# Reshaping a nanobody against a bacterial AMP-binding enzyme domain

A phenylalanine juts from a helix on the C-terminal domain of a bacterial AMP-binding enzyme, a greasy ring with lysines and an arginine for neighbors. That patch was the target for a 115-residue nanobody. All structures were predicted, and every effect on binding was computed from them rather than measured.

Target sequence: MDDEGYLYLTDRKAFMIISGGVNIYPKETEDALIMHPKVADVAVFGVPHPEMGEEVKAVVQPANMSDIGEDLEAKFKFAFCKEKISHVKCPRSVDFEEELPRHPTGKLYKRLLKDRYWK

Starting nanobody: QVQLQESGGGLVQAGGSLRLSCAASGSISSKYRRTWYRQAPGKQREWVATMYDDDRIEYASSVEGRFTLSRDNAKNTVYLQMNSLKPEDTAVYYCNLETLRDEYWGQGTQVTVSS

In silico complex, binder last:
């Protein structure tokens, strides 16, 4: 693998979610969610769950913050994603942020977001 | 294999009430959440309400205050009490059960609210 392939595989493994013994790669869920017209940006990662070990969380930057009051979290959890990916990969919770932490070059600091939930 | 059976649907006048039941049978290793969906003719399936095993409940804004989820663990059954029914509540109501790894659907029960 070239350096880009190695970095891709390392990042993919570093953010793999193990939920109820199932391996989930956040990119599948991120790719589904980013297609929604009310999603401007998204990060998906595992957060602690007492029975499953981890559960899937999405942190979404909505296209418009005013959209949050229209059951938007529920639409992502129970409808939109379930039509596109298997239910185990759908987010079990969704948090909304006005902006996601990105380096000036555009790189997402996903570890920074994830660390907020892992203490 | 888990099987879900909905019951309690029917015809009711606007302002009336119905109670739907979703009984689960079969070998269930663990439950995660129980959900009601509904689908009106020509429309997409709509989420209605979810109950988790730790008794957290979430309702769609269109039904909150009118619909109430409850359960009877001895009967392995979830109930949806629907009050102040409106014609726009007319739909086939489906129950859904997720375990940690698997998902199951009932066959649906028709609810018709006449004006």
């Amino acid at each position: 693998m070239d350096d880009e392939g190695y970095l891709y595989l390392t990042d993919r493994k570093a953010f793999m979610i193990i939920s109820g013994g199932v391996n989930i790669y956040p990119k599948e869920t991120e790719d589904a969610l980013i297609m929604h017209p009310k999603v401007a940006d998204v990060a998906v990662f595992g957060v602690p769950h007492p029975e499953m070990g981890e559960e899937v969380k999405a942190v979404v930057q909505p296209a418009n913050m005013s959209d949050i009051g229209e059951d938007l979290e529920a639409k992502f959890k129970f409808a939109f994603c379930k039509e596109k990916i298997s239910h185990v990969k759908c987010p079990r919770s969704v948090d909304f942020e006005e902006e996601l932490p990105r380096h000036p070059t555009g790189k997402l600091y996903k570890r920074l977001l994830k660390d907020r939930y892992w203490k | 294999q888990v099987q879900l059976q909905e019951s309690g649907g029917g015809l009711v006048q606007a302002g009336g009430s119905l109670r739907l039941s979703c009984a689960a049978s079969g070998s269930i290793s663990s439950k995660y959440r129980r959900t009601w969906y509904r689908q009106a003719p020509g429309k997409q399936r709509e989420w209605v309400a979810t109950m988790y095993d730790d008794d957290r409940i979430e309702y769609a804004s269109s039904v909150e205050g009118r619909f109430t989820l409850s359960r009877d663990n001895a009967k392995n059954t979830v109930y949806l009490q629907m009050n102040s029914l409106k014609p726009e509540d007319t739909a086939v109501y489906y129950c859904n059960l997720e375990t940690l790894r698997d998902e199951y659907w009932g066959q649906g029960t028709q609810v018709t609210v006449s004006s």

Residues are numbered sequentially along each chain, with no antibody scheme. At the start, the nanobody's Arg33, Tyr37, Trp47 and Thr50 surrounded that phenylalanine, the target's Phe78. Among the target's positive residues, Lys77 paired with the nanobody's Glu58, Lys82 with its Glu98 and Glu103, and Arg92 also with its Glu98. Every replacement below was made in the nanobody, and each mutant was built on and compared with the best design so far.

1. R33Y/N96Y/E103Q left predicted binding about unchanged. The nanobody settled into a different pose, where Tyr33 lay against the target's Phe78 as the arginine had, without bringing a positive charge near its Arg92. Tyr96 hydrogen-bonded to that same Arg92, while Gln103 gave up the glutamate's salt bridge to the target's Lys82. Gains and losses may have canceled, and the starting design stayed.

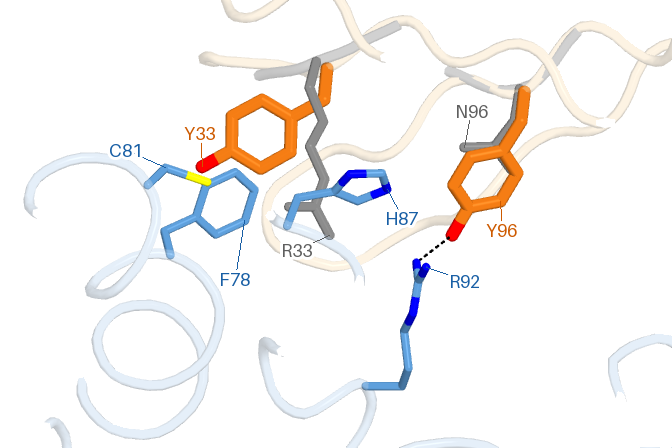
R33Y and N96Y superposed near the target's Phe78, His87 and Arg92, with old side chains in gray, new ones in orange and target residues in blue. Throughout, dashed lines are the polar contacts of just the one model drawn; some don't hold up in repeat predictions, and the text doesn't count them.

2. With E98K/R101Q, predicted affinity fell sharply, and the nanobody could not be placed reliably. Glu98 in CDR3 had formed salt bridges with the target's Lys82 and Arg92, so a lysine there would probably be repelled. Arg101 had only grazed the target, which makes the charge reversal the likelier cause, though it was not tested alone.

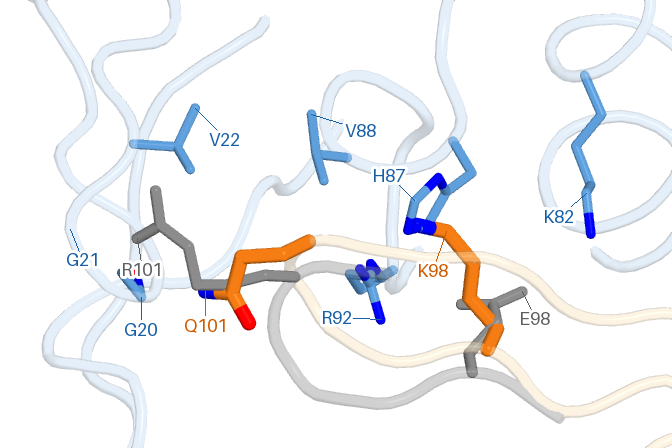
E98K and R101Q in an overlay with the target's Val22, Lys82, His87 and Arg92.

3. Y52F/D102Q was computed to be strongly unfavorable, and no dependable pose emerged. Tyr52 in CDR2 had only brushed the target's Lys77 and Phe78, and Asp102 in CDR3 its His87. Such faint contacts do not explain so large a loss.

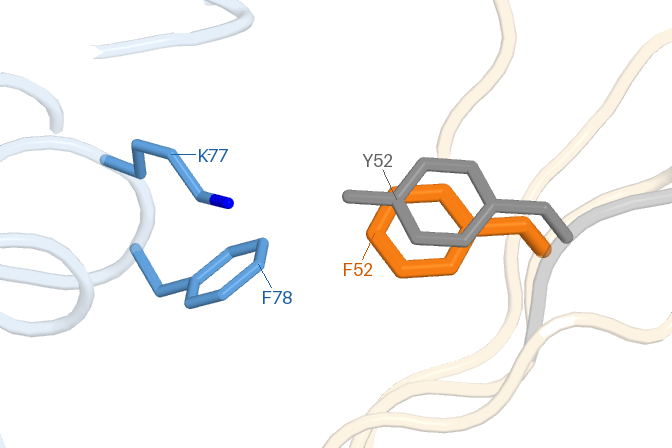
Y52F beside the target's Lys77 and Phe78.

4. Predicted binding was reduced by R56H/R101K, again with the nanobody's placement uncertain. Arg56 in CDR2 had no lasting contact with the target. Arg101 had skimmed the target's loop around Gly21, and lysine preserved its charge, so the contacts offered no clear cause.

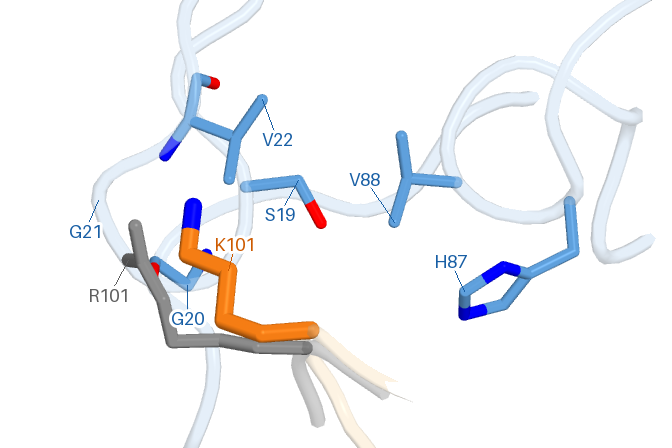
R101K overlaid near the target's Gly20, Gly21, Val22 and His87.

5. For Y52R/T99E, computed binding went up. Thr99 in CDR3 had made no regular contact, but Glu99 hydrogen-bonded through its backbone to the target's His87. Arg52 sat near the target's Lys77, a like charge and an unlikely source of gain. Elsewhere, the nanobody's Lys31 paired with the target's Glu51, Asn96 hydrogen-bonded to its Lys82, and Arg101 rested on its Val22. A better-seated CDR3 may have been responsible, and this mutant became the best design so far.

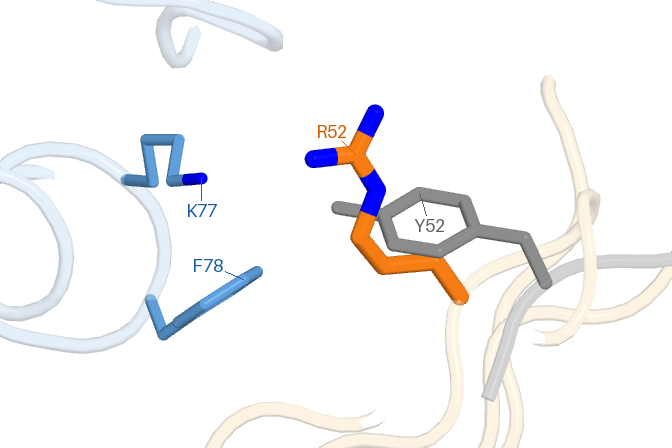
Y52R beside the target's Lys77 and Phe78.

6. R33Y/E98L lowered predicted affinity. Glu98 had held the target's Lys82 in a salt bridge, which leucine cannot form. In a different pose, Leu98 lay against the target's Phe78 and Arg92, while Tyr33 left the Phe78 contact that arginine had made and moved to Lys82 and His87. The new packing apparently did not repay the lost charge pairing.

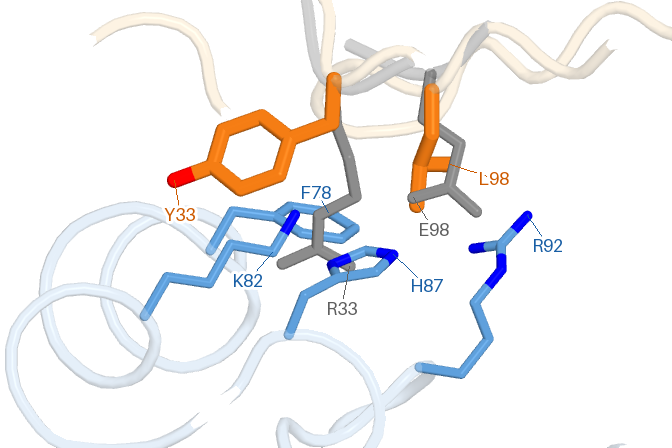
E98L and R33Y superposed among the target's Phe78, Lys82, His87 and Arg92.

7. Predicted affinity rose with K31N/R33Y, both in CDR1. Asn31 traded the lysine's salt bridge to the target's Glu51 for contact with its Met52. Tyr33 kept the contact with the target's Phe78 and also leaned on its Arg92, where Arg33 had presented a like charge. The nanobody's Arg52 gained a hydrogen bond to that residue's backbone. Relief of repulsion may have helped here, although Tyr33 had brought no gain with other partners. Both replacements were carried forward.

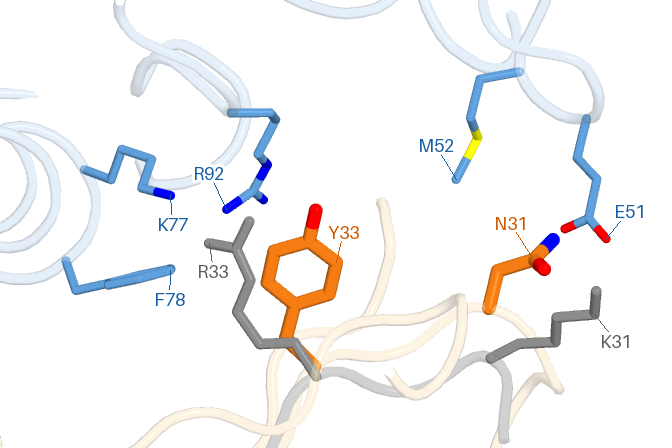
R33Y and K31N with the target's Glu51, Met52, Phe78 and Arg92.

8. R52W/E98D sent computed binding down. Trp52 gave up the arginine's hydrogen bond to the backbone of the target's Arg92 and instead packed against that residue and Phe78. The shorter Asp98 kept the salt bridges to the target's Lys82 and Arg92 and added a hydrogen bond to its His87. Nearby, the nanobody's Leu100 slid from the target's Val22 to Ser19 and Val88. These reasonable-looking contacts left the decline unexplained.

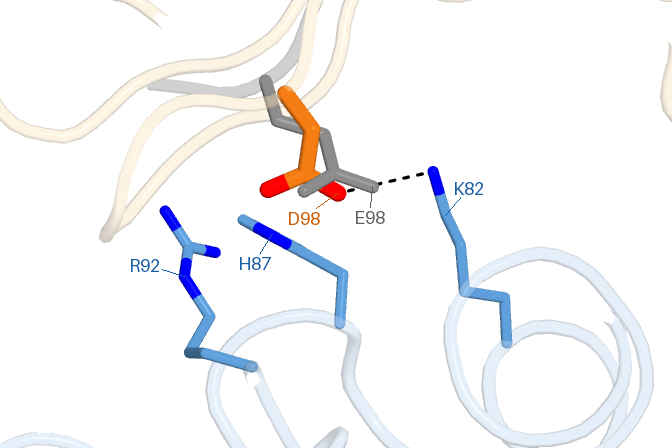
E98D among the target's Lys82, His87 and Arg92.

9. Y33H/R101P/D102R reduced predicted binding by a large margin. The pose shifted, and His33 only grazed the target's Arg92, where tyrosine had covered both it and Phe78. Pro101 stayed on the target's Val22 and made a backbone hydrogen bond to its His87, but the nanobody's Glu99 lost its own bond to that histidine and Leu100 left the target's Gly20 and Val22. Arg102, like the aspartate, hardly touched the target. The rigid proline may have bent CDR3 out of place.

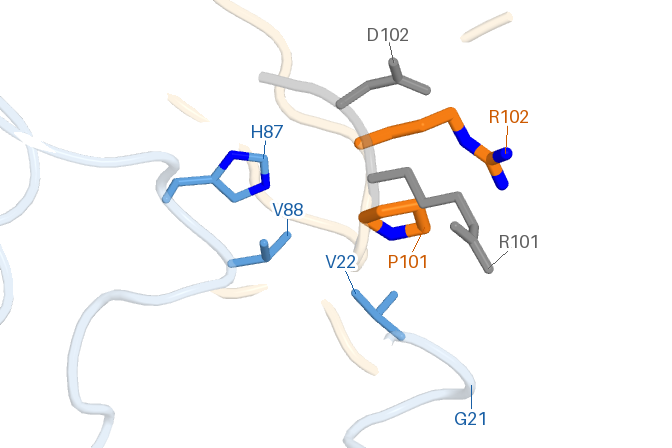
R101P and D102R near the target's Gly21, Val22, His87 and Val88.

10. Y33R/R52W/R56K was computed to be favorable. Trp52 removed a positive charge from beside the target's Lys77 and spread its ring across Phe78 and Arg92, the pair Tyr33 had covered. The restored Arg33 still lay on the target's Phe78, though near the like charge of Lys82, and Lys56 stayed clear of the interface. The nanobody's Asp53 took over from Glu98 in pairing with the target's Arg92, and Tyr32 settled onto its Met52 and His87, while Tyr37 lost a hydrogen bond to its Lys82. Tryptophan plausibly suited this spot, but having appeared in mutant 8 too, it was no guarantee by itself. This became the best design so far.

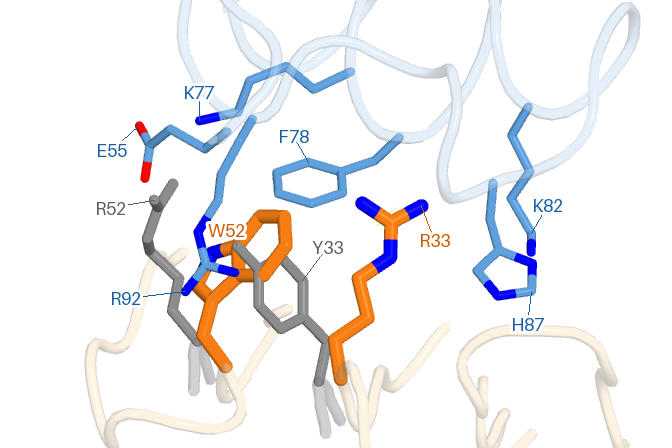
Y33R and R52W with the target's Lys77, Phe78, Lys82 and Arg92.

11. Predicted affinity dropped steeply for D53E/E58L/E99L, which had no trustworthy pose. In CDR2, Asp53 had paired with the target's Arg92 and Glu58 with its Lys77, while Glu99 had bonded through its backbone to the target's His87. Lengthening one acid and removing two others probably spoiled the match to this positive surface.

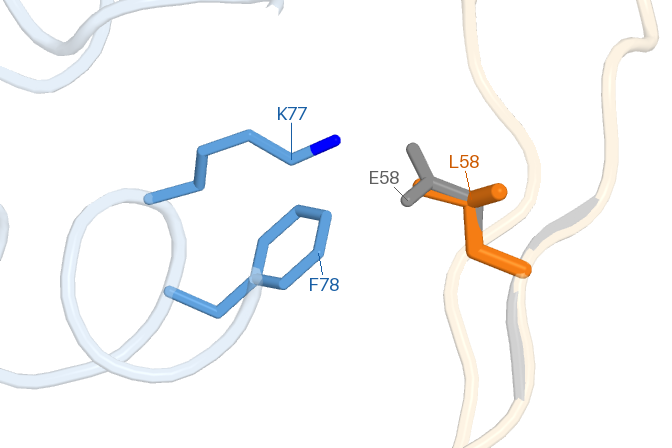
E58L overlaid beside the target's Lys77 and Phe78.

12. Y32F/E98D made computed binding fall a long way. Tyr32 had nestled against the target's Met52, His87 and Val88, but Phe32, lacking only the hydroxyl, made no lasting contact. Asp98 kept the glutamate's contacts with the target's Lys82 and His87. The pose nonetheless shifted, drawing the framework's Tyr37 and Trp105 off that lysine, so an intact salt bridge did not ensure an intact interface.

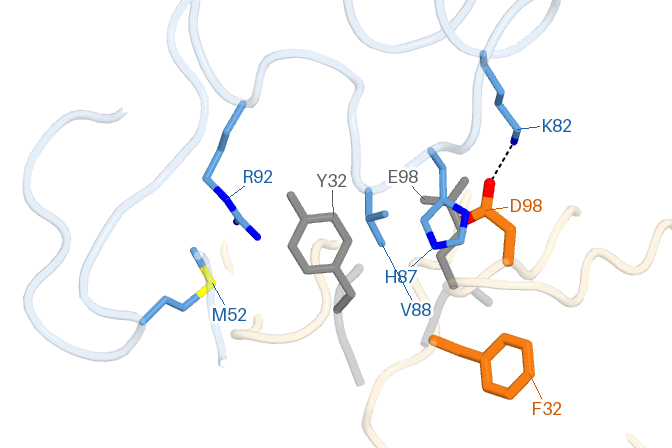
E98D and Y32F with the target's Met52, Lys82, His87 and Val88.

13. With Y32L/R33G, predicted binding was greatly reduced. Leu32 only skimmed the target's Met52 and Arg92 in place of the tyrosine's packing, and Gly33 had no side chain to lay on its Phe78. As the pose shifted, the nanobody's Tyr37 lost its hydrogen bond to the Phe78 backbone and, with Trp105, left the target's Lys82. Trimming CDR1 seemed to remove support for the framework contacts as well.

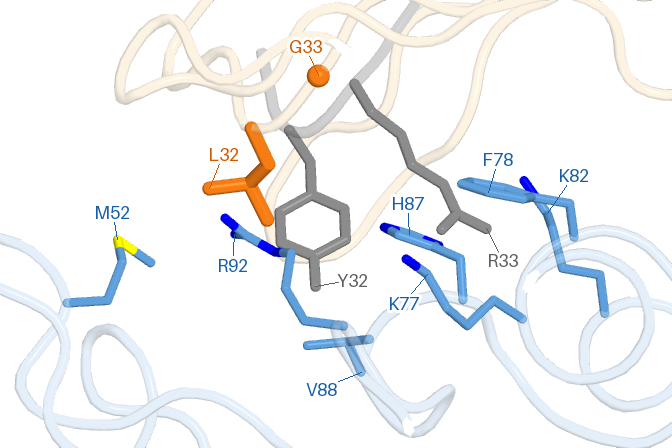
Y32L and R33G near the target's Met52, Phe78, His87 and Arg92.

14. D55G/E98D decreased predicted affinity sharply. Position 55 in CDR2 made no regular contact either way, and Asp98 still paired with the target's Lys82, yet the nanobody's Tyr32 came away from its Met52 and His87. A shorter acid or a more flexible CDR2 might have disturbed the fit, but the two effects could not be separated.

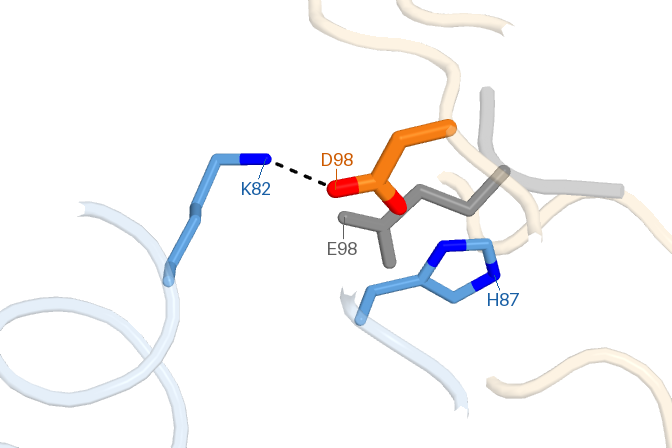
E98D beside the target's Lys82 and His87.

15. Predicted binding was essentially unchanged by Y32F/R34M/E98D. The nanobody took a different pose, with Asp98 leaving the target's Lys82 for salt bridges to its Lys77 and Arg92. Phe32 abandoned the tyrosine's patch and merely brushed the target's Phe78. Met34, like the arginine, made no steady contact, although it was the only difference from mutant 12 and so presumably acted indirectly. The mutant was not kept.

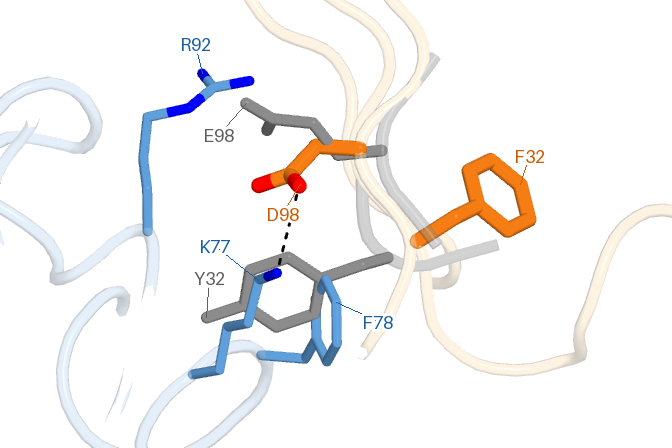
E98D and Y32F superposed near the target's Lys77, Phe78 and Arg92.

16. W52Y/E98H/L100N proved highly unfavorable in the predictions, which settled on no reliable pose. Tyrosine offered a smaller ring than Trp52 had laid over the target's Phe78 and Arg92, and histidine removed the negative charge that Glu98 had presented to its Lys82. Either could have mattered, whereas Leu100 had been only lightly engaged.

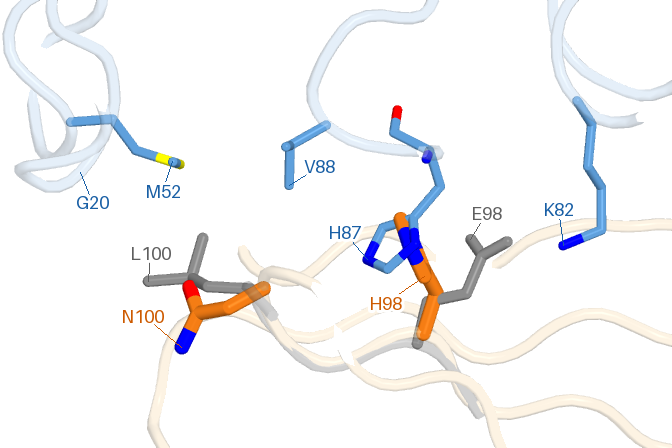
E98H and L100N overlaid near the target's Met52, Lys82, His87 and Val88.

17. For Y32F/R34M, computed binding went down. In a different pose, Phe32 again lost the tyrosine's contacts with the target's Met52, His87 and Val88 and barely reached its Phe78, while Met34 stayed out of contact. This was mutant 15 without E98D, so aspartate helped in that setting and could not be called harmful everywhere.

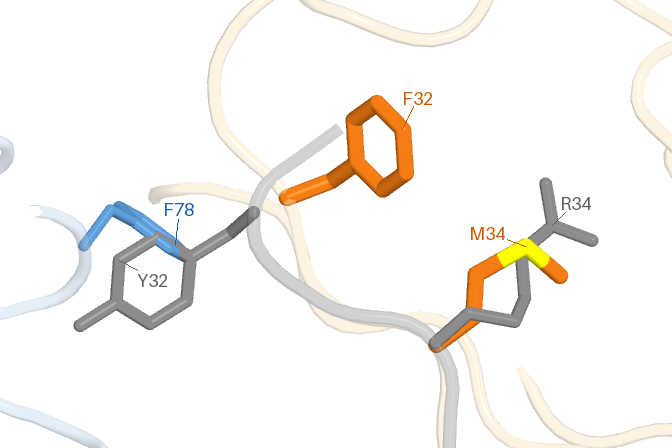
Y32F and R34M superposed near the target's Phe78.

18. R33Y/W52F/E58Q brought a large fall in predicted affinity and left the pose unresolved. All three original residues had touched the target's Phe78, and Glu58 had also paired with its Lys77. Shrinking the ring at position 52 while neutralizing that acid may have cost more than Tyr33 could return.

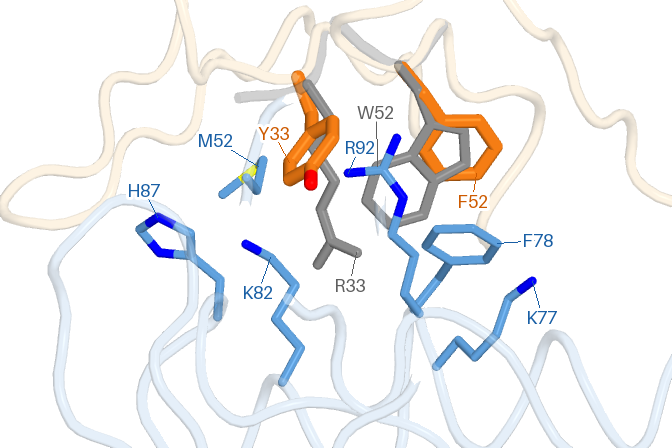
R33Y and W52F overlaid with the target's Lys77, Phe78, Lys82 and Arg92.

19. Predicted affinity decreased with Y32S/R101K. Ser32 kept none of the tyrosine's contacts with the target's Met52, His87 and Val88, and Lys101 swapped a light touch on its Gly21 and Val22 for one on His87. The nanobody's Arg33 also left the target's Phe78, and Lys56 approached the like charge of its Arg92. Lost CDR1 packing was the likeliest explanation.

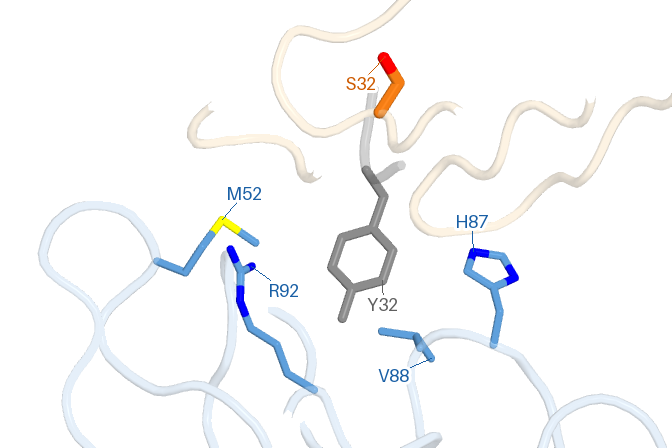
Y32S near the target's Met52, His87, Val88 and Arg92.

The best design overall was mutant 10, which differed from the start by K31N/Y52W/R56K/T99E. Its predicted binding was greatly improved over the starting nanobody, and its interface was modeled with confidence.

Final nanobody: QVQLQESGGGLVQAGGSLRLSCAASGSISSNYRRTWYRQAPGKQREWVATMWDDDKIEYASSVEGRFTLSRDNAKNTVYLQMNSLKPEDTAVYYCNLEELRDEYWGQGTQVTVSS

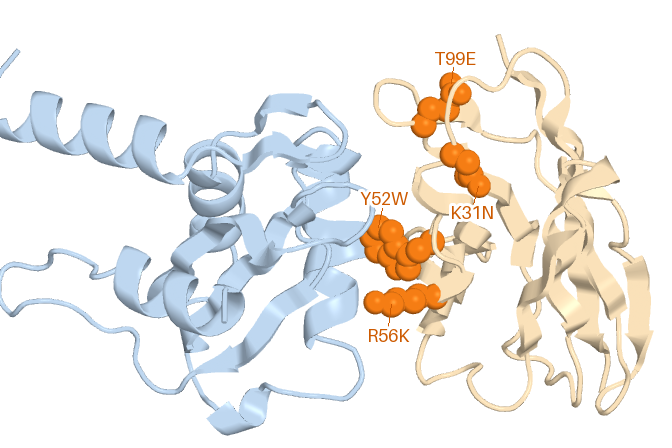
The whole final complex, with the target in pale blue, the nanobody in pale orange and the side chains that differ from the start as orange spheres.

For this target, the predictions favored a binder that enclosed Phe78 and answered the surrounding positive charges with acids. The nanobody's Arg33, Trp47, Thr50 and Trp52 provided the enclosure, with Tyr37 hydrogen-bonded to the phenylalanine's backbone. Position 33 could work as arginine or tyrosine, depending on its neighbors. Among the nanobody's acids, Glu58 met the target's Lys77, Asp53 and Asp54 its Arg92, and Glu98 and Glu103 its Lys82. At the edges, the nanobody's Tyr32 covered the target's Met52, His87 and Val88, the backbone of Glu99 bonded to its His87, and Ser61 bonded to its Asp71.

The predictions disfavored mutants that removed the negative charge at binder position 58 or 98, stripped bulk from positions 32 and 33, or exchanged Trp52 for a smaller ring. Even the conservative Y32F and E98D never appeared in an improved mutant. Because replacements always came in groups, these preferences are firmer as a pattern than as verdicts on single residues.